Nanobody substitutions against the alphaproteobacterial Ribonuclease P protein component

Target, Ribonuclease P protein component from Alphaproteobacteria: MAEVAMAEPQRTSPERAEPQRKDGSSLARLKRRADFLRVAGVRRKWVTPGVMLQVANAQPDAQQAGPDGTTIQIGFTASRKVGNAVVRNRAIRRLKAVVDEVMPLYAKPGLDYVLIARRDTATRPYALLVEDLKLALRKTGALRADAPRTEGEAS

Starting nanobody (VHH), numbered sequentially from its first residue: QVQLVESGGGVVQAGGSLRLSCAASGSIGNIIVMAWYRQAPGNVRRLVAAIEVRTGSLNYEDSVRGRFTISRDNAENTVSLQMNSLKPEDTAIYYCNVWRRLPGSSGMAGSWGQGTQVTVSS

Nothing here was measured in a laboratory: the structures and the effects on binding are all computed predictions.

1. With the starting design as the baseline, R54S/W99L is predicted to lower affinity for the target by a large margin. R54 is in the binder's CDR2, where it hydrogen-bonds to the target's Y126. W99 is in CDR3 and lies against the target's I72 and P104. With S54 and L99 in place, the model no longer settles on a reliable placement, so there are no new contacts to read. A likely reason is that both replacements are smaller, and L99 also lacks the aromatic ring. The two changes can't be separated, and the baseline stays as it was.

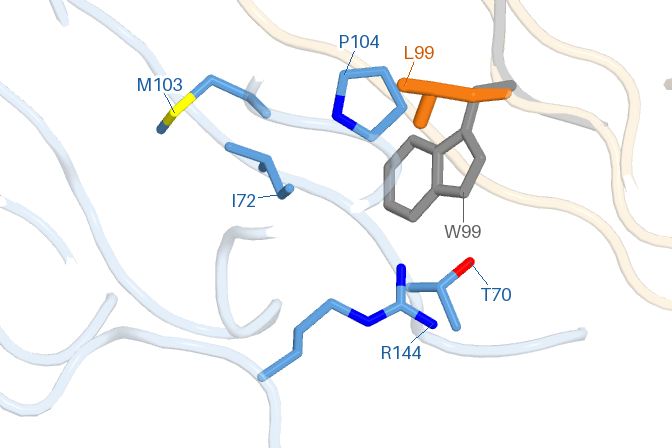
Close-up of W99L, with the old side chain gray, the new one orange and target residues T70, I72, M103, P104 and R144 blue; the variant is laid onto the earlier design's pose. Here and below, any dashes link polar atoms that lie close in one sampled model; only those that persist from model to model count as bonds in the text.

2. Under L102I/M108E, predicted affinity for the target goes down sharply. Both positions are in CDR3. L102 only grazes the target's T71 and Q73, while M108 is buried among the target's I74, V99, D100, M103 and P104, and its backbone pairs with that of I72. The variant gives no trustworthy pose. E108 probably does much of the harm, since it puts a negative charge into a largely nonpolar pocket that also holds the acidic D100. The starting design remains the baseline.

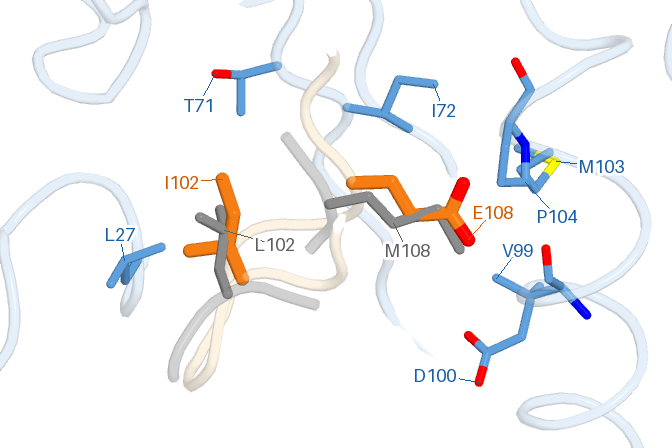
Close-up of M108E and L102I, laid onto the earlier design's pose, with target residues L27, T71, I72, V99, D100, M103 and P104.

3. The G29D/S106F variant should bind the target less tightly than the running best, according to the model. G29, in CDR1, has no lasting contact with the target, and neither does D29. In CDR3, S106 sits on the target's I74 and F76, but F106 turns up against Y106, K134, L143 and T150, because the whole binder is placed differently. The bulk of phenylalanine may not fit the original arrangement, though G29D came along with it and could contribute. Neither substitution is kept.

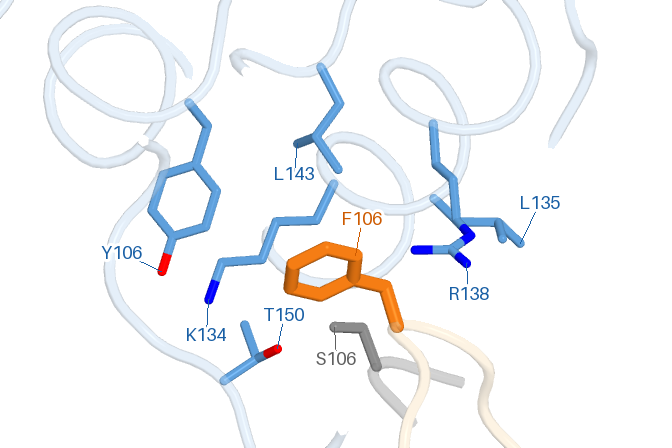
Close-up of S106F, with the old binder laid onto the new pose and target residues Y106, K134, L135, R138, L143 and T150.

4. Swapped into the running best, the G104S/S106G/A109V change is predicted to impair binding to the target. All three positions are in CDR3. Residue 104 has no steady contact before or after. G106 keeps only a trace of the packing that S106 has on the target's I74 and F76. V109 gains a contact with G69, while M108 loses its contact with D100. The loss of side-chain surface at 106 is a plausible cause, but the trio can't be untangled. The baseline doesn't change.

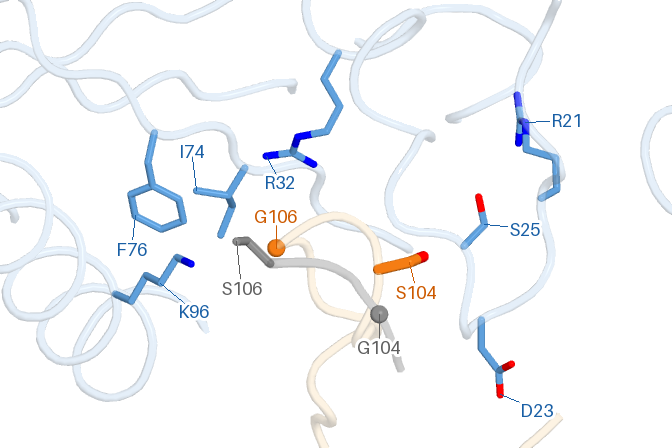
Close-up of S106G and G104S, with target residues R21, D23, S25, R32, I74, F76 and K96.

5. With the starting design still the baseline, E52D/G104P is predicted to raise affinity for the target. In CDR2, E52 lies against the target's E101, one negative charge beside another; the shorter D52 only brushes it. In CDR3, P104 picks up a marginal contact with K31. The pose shifts, so that R101 now packs on the target's D100 while V33 lets go of L105. Less repulsion at E101 would fit the gain, although G104P may share in it. Both substitutions are carried forward, and this variant becomes the new baseline.

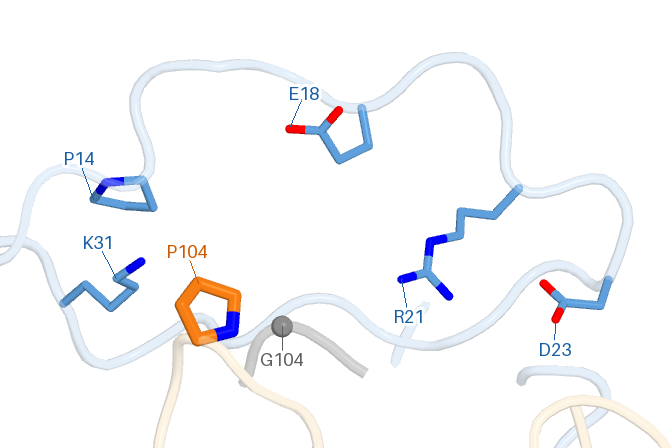
Close-up of G104P, with target residues P14, E18, R21, D23 and K31.

6. Under L102G/S106T, predicted affinity for the target drops a long way. In the new baseline, L102 has no steady contact with the target and S106 packs on F76. Once G102 and T106 are in, the prediction can't place the binder with any confidence. These contacts don't explain so large a loss: one side chain was doing little at the interface, and the other changes only modestly in size. Both CDR3 substitutions are dropped.

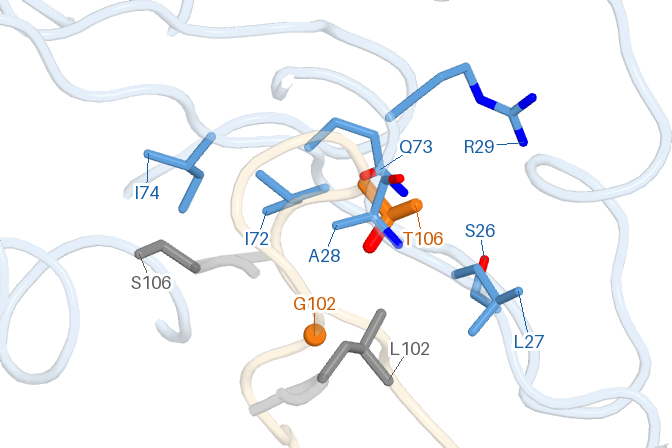
Close-up of S106T and L102G, laid onto the earlier design's pose, with target residues S26, L27, A28, R29, I72, Q73 and I74.

7. The R54L/W99I/M108H variant should bind the target far less tightly than the running best, as modelled. In this baseline R54 forms a salt bridge with the target's D100. W99 packs on I72 and P104, and its side chain hydrogen-bonds to the backbone of P104. M108 fills the pocket formed by I74, V99, D100, M103 and P104. No dependable pose survives the triple change. L54 can't offer a positive charge and I99 has no aromatic ring, so both losses may matter, along with the more polar H108. The baseline is unchanged.

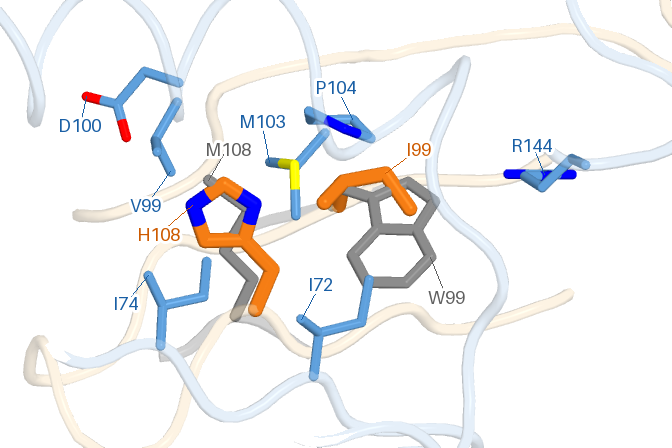
Close-up of M108H and W99I, laid onto the earlier design's pose, with target residues I72, I74, V99, D100, M103, P104 and R144.

8. Swapped into the running best, the R100F/G110A change is predicted to impair binding to the target severely. In CDR3, R100 lightly touches the target's D68, and F100 loses that touch. A110 keeps the backbone pairing that G110 has with T70. The pose shifts, and I32 comes away from P104 while R101 stops packing on D100. Phenylalanine can't supply a positive charge near D68, which may count against it, but that contact was slight and the predicted loss is large. Neither substitution is adopted.

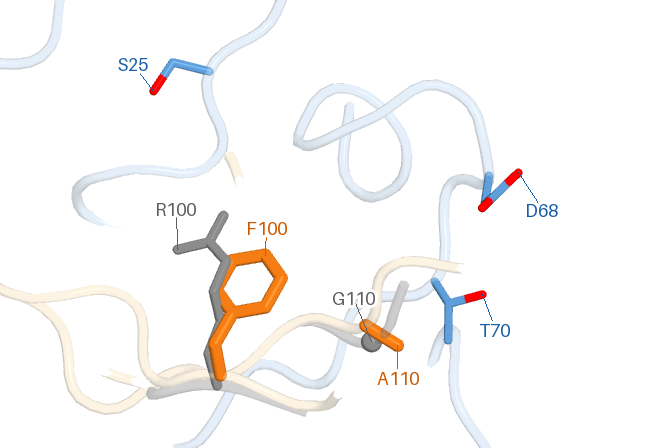
Close-up of G110A and R100F, with target residues S25, D68 and T70.

9. With the E52D/G104P design as the baseline, L102R/A109P/S111I is predicted to lower affinity for the target greatly. All three are CDR3 positions with little to lose on paper: L102 has no steady contact, A109 skims T70 and T71, and S111 skims D68. Even so, the variant yields no pose worth trusting. The contacts don't account for this, and nothing here shows which of the three is responsible. The baseline stands.

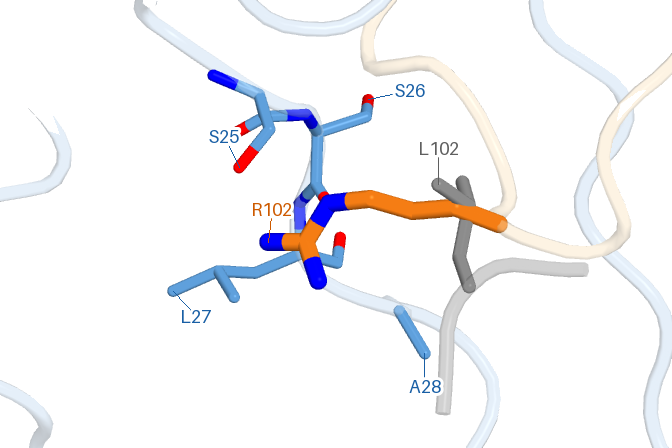
Close-up of L102R, laid onto the earlier design's pose, with target residues S25, S26, L27 and A28.

10. Under G110Y/S111G, predicted affinity for the target goes down by a large amount, even though position 110 gains contacts. Y110 keeps the backbone pairing with the target's T70, packs on G69, T70 and P109, and adds a side-chain hydrogen bond to the backbone of G69. Meanwhile G111 loses a faint touch on D68, and the shifted pose costs N59 its packing on P148. Perhaps the large tyrosine pushes the rest of the binder out of place. The pair is not kept.

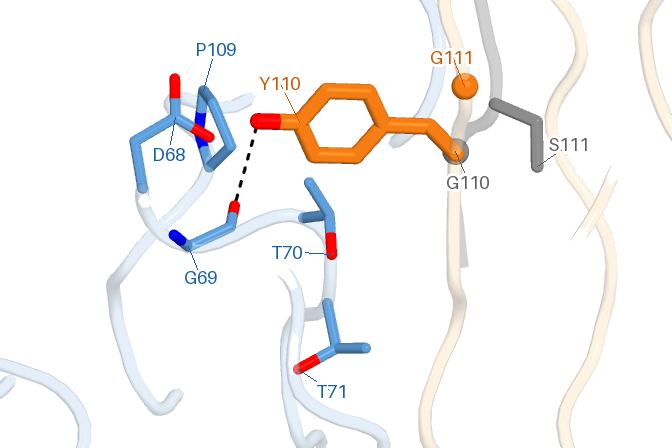
Close-up of G110Y and S111G, with target residues D68, G69, T70, T71 and P109.

11. The R100H/A109G variant should bind the target much less tightly than the running best, by the model's estimate. H100 loses the light contact R100 has with the target's D68, while G109 still skims T70 and T71. The shifted pose has gains: V33 reaches L105, W99 reaches T70, and the backbone of G110 makes a further hydrogen bond to T70. Against that, R101 stops packing on D100. Histidine's weaker positive charge near D68 is one possible factor, but the contacts as a whole don't explain the size of the drop. The baseline holds.

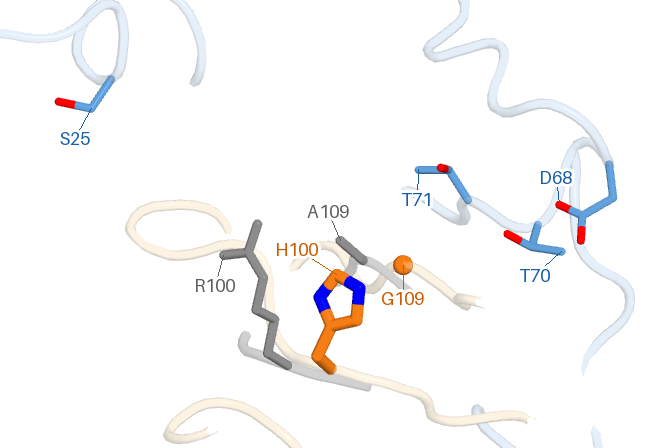
Close-up of A109G and R100H, with target residues S25, D68, T70 and T71.

12. Swapped into the running best, the V33S/D52L change is predicted to boost binding to the target. In CDR1, S33 packs on the target's P104 just as V33 did. In CDR2, D52 only brushed E101, whereas L52 packs on it. The pose shifts: N59 gains L105 and the G110 backbone gains a hydrogen bond to T70, while I32 loses P104 and both R101 and M108 lose packing on D100. Taking a negative charge away from E101 is the likeliest help, though V33S isn't tested alone. Both changes are carried into the new baseline.

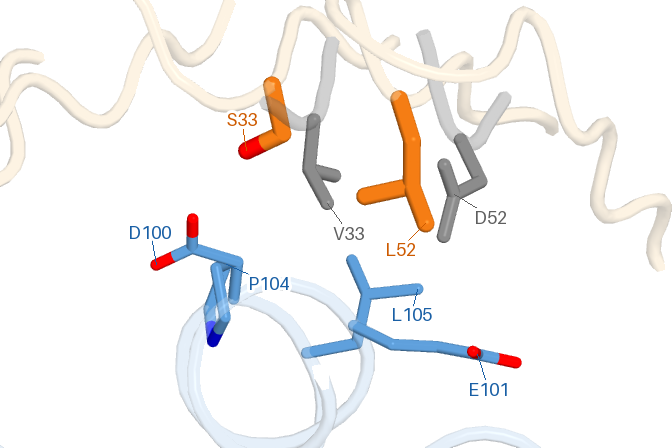
Close-up of V33S and D52L, with target residues D100, E101, P104 and L105.

13. With that design as the baseline, S105A/G110K/S111M is predicted to lower affinity for the target by a wide margin. These are CDR3 positions again. A105 packs on the target's A28, which S105 only grazed. K110 packs on T70 and keeps the main backbone pairing there, but the extra backbone hydrogen bond goes. M111 loses the faint contacts S111 had with D68 and T70, and S33 comes off P104. The long lysine in glycine's place may be hard to accommodate, though the three changes can't be told apart. None is retained.

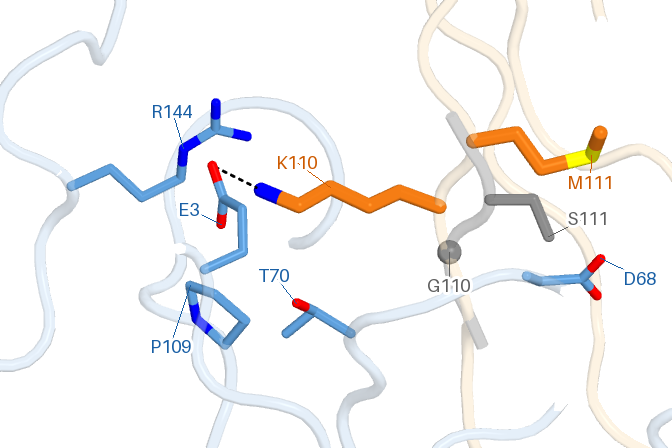
Close-up of G110K and S111M, with target residues E3, D68, T70, P109 and R144.

14. Under I32P/R101S/L102A, predicted affinity for the target falls steeply. I32, in CDR1, packs on the target's D100, and R101, in CDR3, forms a salt bridge with the same residue. L102 has no steady contact. The variant leaves the model without a convincing pose. Serine carries no charge to pair with D100, so R101S is a reasonable suspect, but it arrives with two other changes. The baseline stays put.

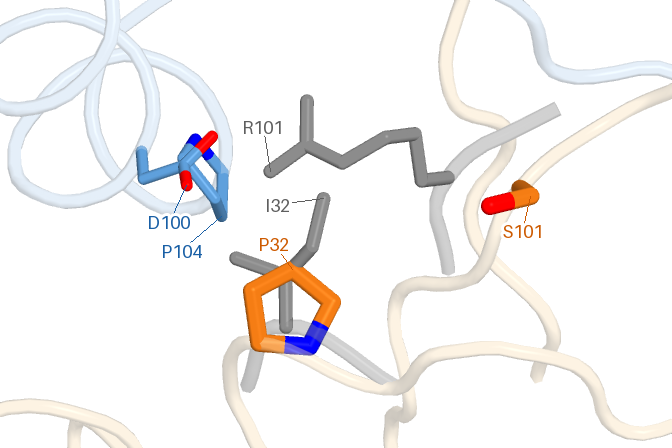
Close-up of I32P and R101S, laid onto the earlier design's pose, with target residues D100 and P104.

15. The L102N/S106F/A109K variant should bind the target more tightly than the running best, the model predicts. In CDR3, F106 packs on the target's F76, K96 and V99, where S106 sat on I74 and F76. N102 now skims T71 and Q73, and K109 skims T70 and T71 as A109 did. After a shift in pose, R54 packs on A97 and forms a salt bridge with D100, and T55 hydrogen-bonds to E101; M108 leaves I74, and G110 drops its extra backbone bond to T70. The larger aromatic surface of F106 probably helps in this pose, though the credit is shared. All three substitutions go into the new baseline.

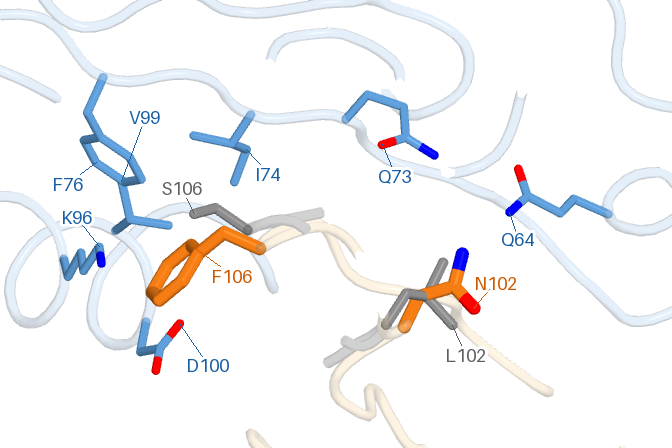
Close-up of S106F and L102N, with target residues Q64, Q73, I74, F76, K96, V99 and D100.

16. Swapped into the running best, the T55S/S105D change is predicted to impair binding to the target. In CDR2, S55 keeps the hydrogen bond to the target's E101, adds one from its backbone, and packs on Y126. In CDR3, S105 hydrogen-bonds to Q73, and D105 has no steady contact at all. The binder also adopts a different pose. Losing the polar contact with Q73 may outweigh what position 55 gains, but the pair isn't separated. The baseline is not updated.

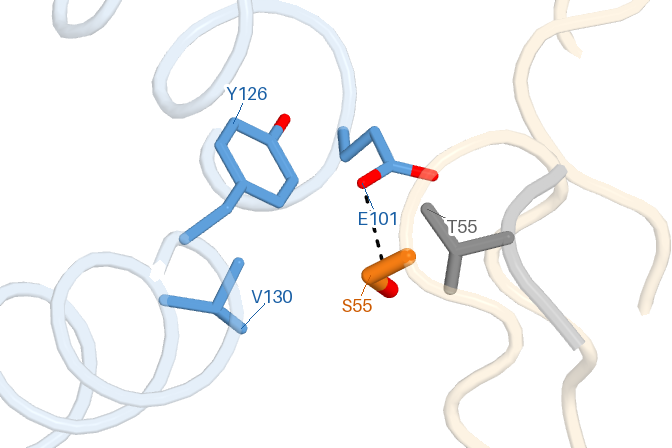
Close-up of T55S, with target residues E101, Y126 and V130.

The best design overall is therefore the L102N/S106F/A109K variant, which also carries V33S, G104P and leucine at position 52. It is predicted to bind far better than the starting design: QVQLVESGGGVVQAGGSLRLSCAASGSIGNIISMAWYRQAPGNVRRLVAAILVRTGSLNYEDSVRGRFTISRDNAENTVSLQMNSLKPEDTAIYYCNVWRRNPPSFGMKGSWGQGTQVTVSS

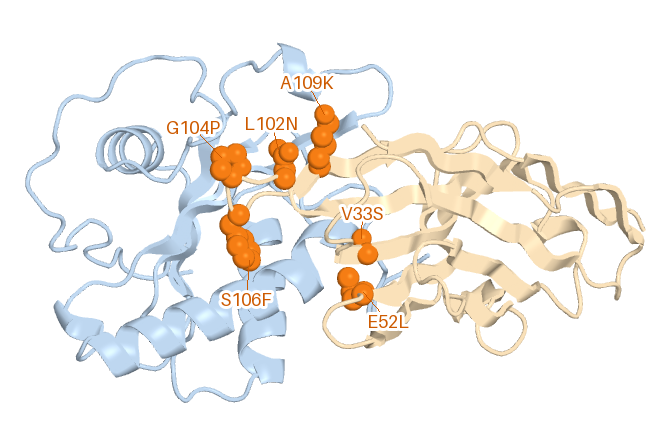
The whole final complex, with the target pale blue, the binder pale orange, and the side chains that differ from the start shown as orange spheres.

What does this target want from a binder? The predictions favor a CDR3 that pairs with the target's strand at T70 and I72 and fills the nonpolar ground beside it. Position 99 should stay tryptophan: leucine and isoleucine both come with large losses, though never alone. Position 108 suits methionine, and the variants with glutamate or histidine there fare far worse. Phenylalanine at 106 works in the final setting, against F76, K96 and V99, but it came with a loss in the starting design, so its value seems to depend on context.

The target's acidic patch calls for opposite charge. Arginines at 54 and 101 both pair with D100, and every variant that removes either one does badly. Near E101, avoid acids: position 52 goes from glutamate to aspartate to leucine across two predicted improvements. T55 adds a hydrogen bond to E101, and serine can make it too.

Position 110 is best left as glycine, since alanine, tyrosine and lysine all appear in much weaker variants, even with the backbone pairing to T70 intact. Arginine at 100 and serine at 111 also look worth keeping, although their contacts are too slight to say why. S105 is useful for its hydrogen bond to Q73. Positions 102 and 109 are less clear: asparagine and lysine sit there in the best design, but their separate effects are unknown.

The broader lesson is that a new contact isn't automatically a gain. The predictions favor substitutions that match the target's charge and surface while leaving the rest of the binder in place.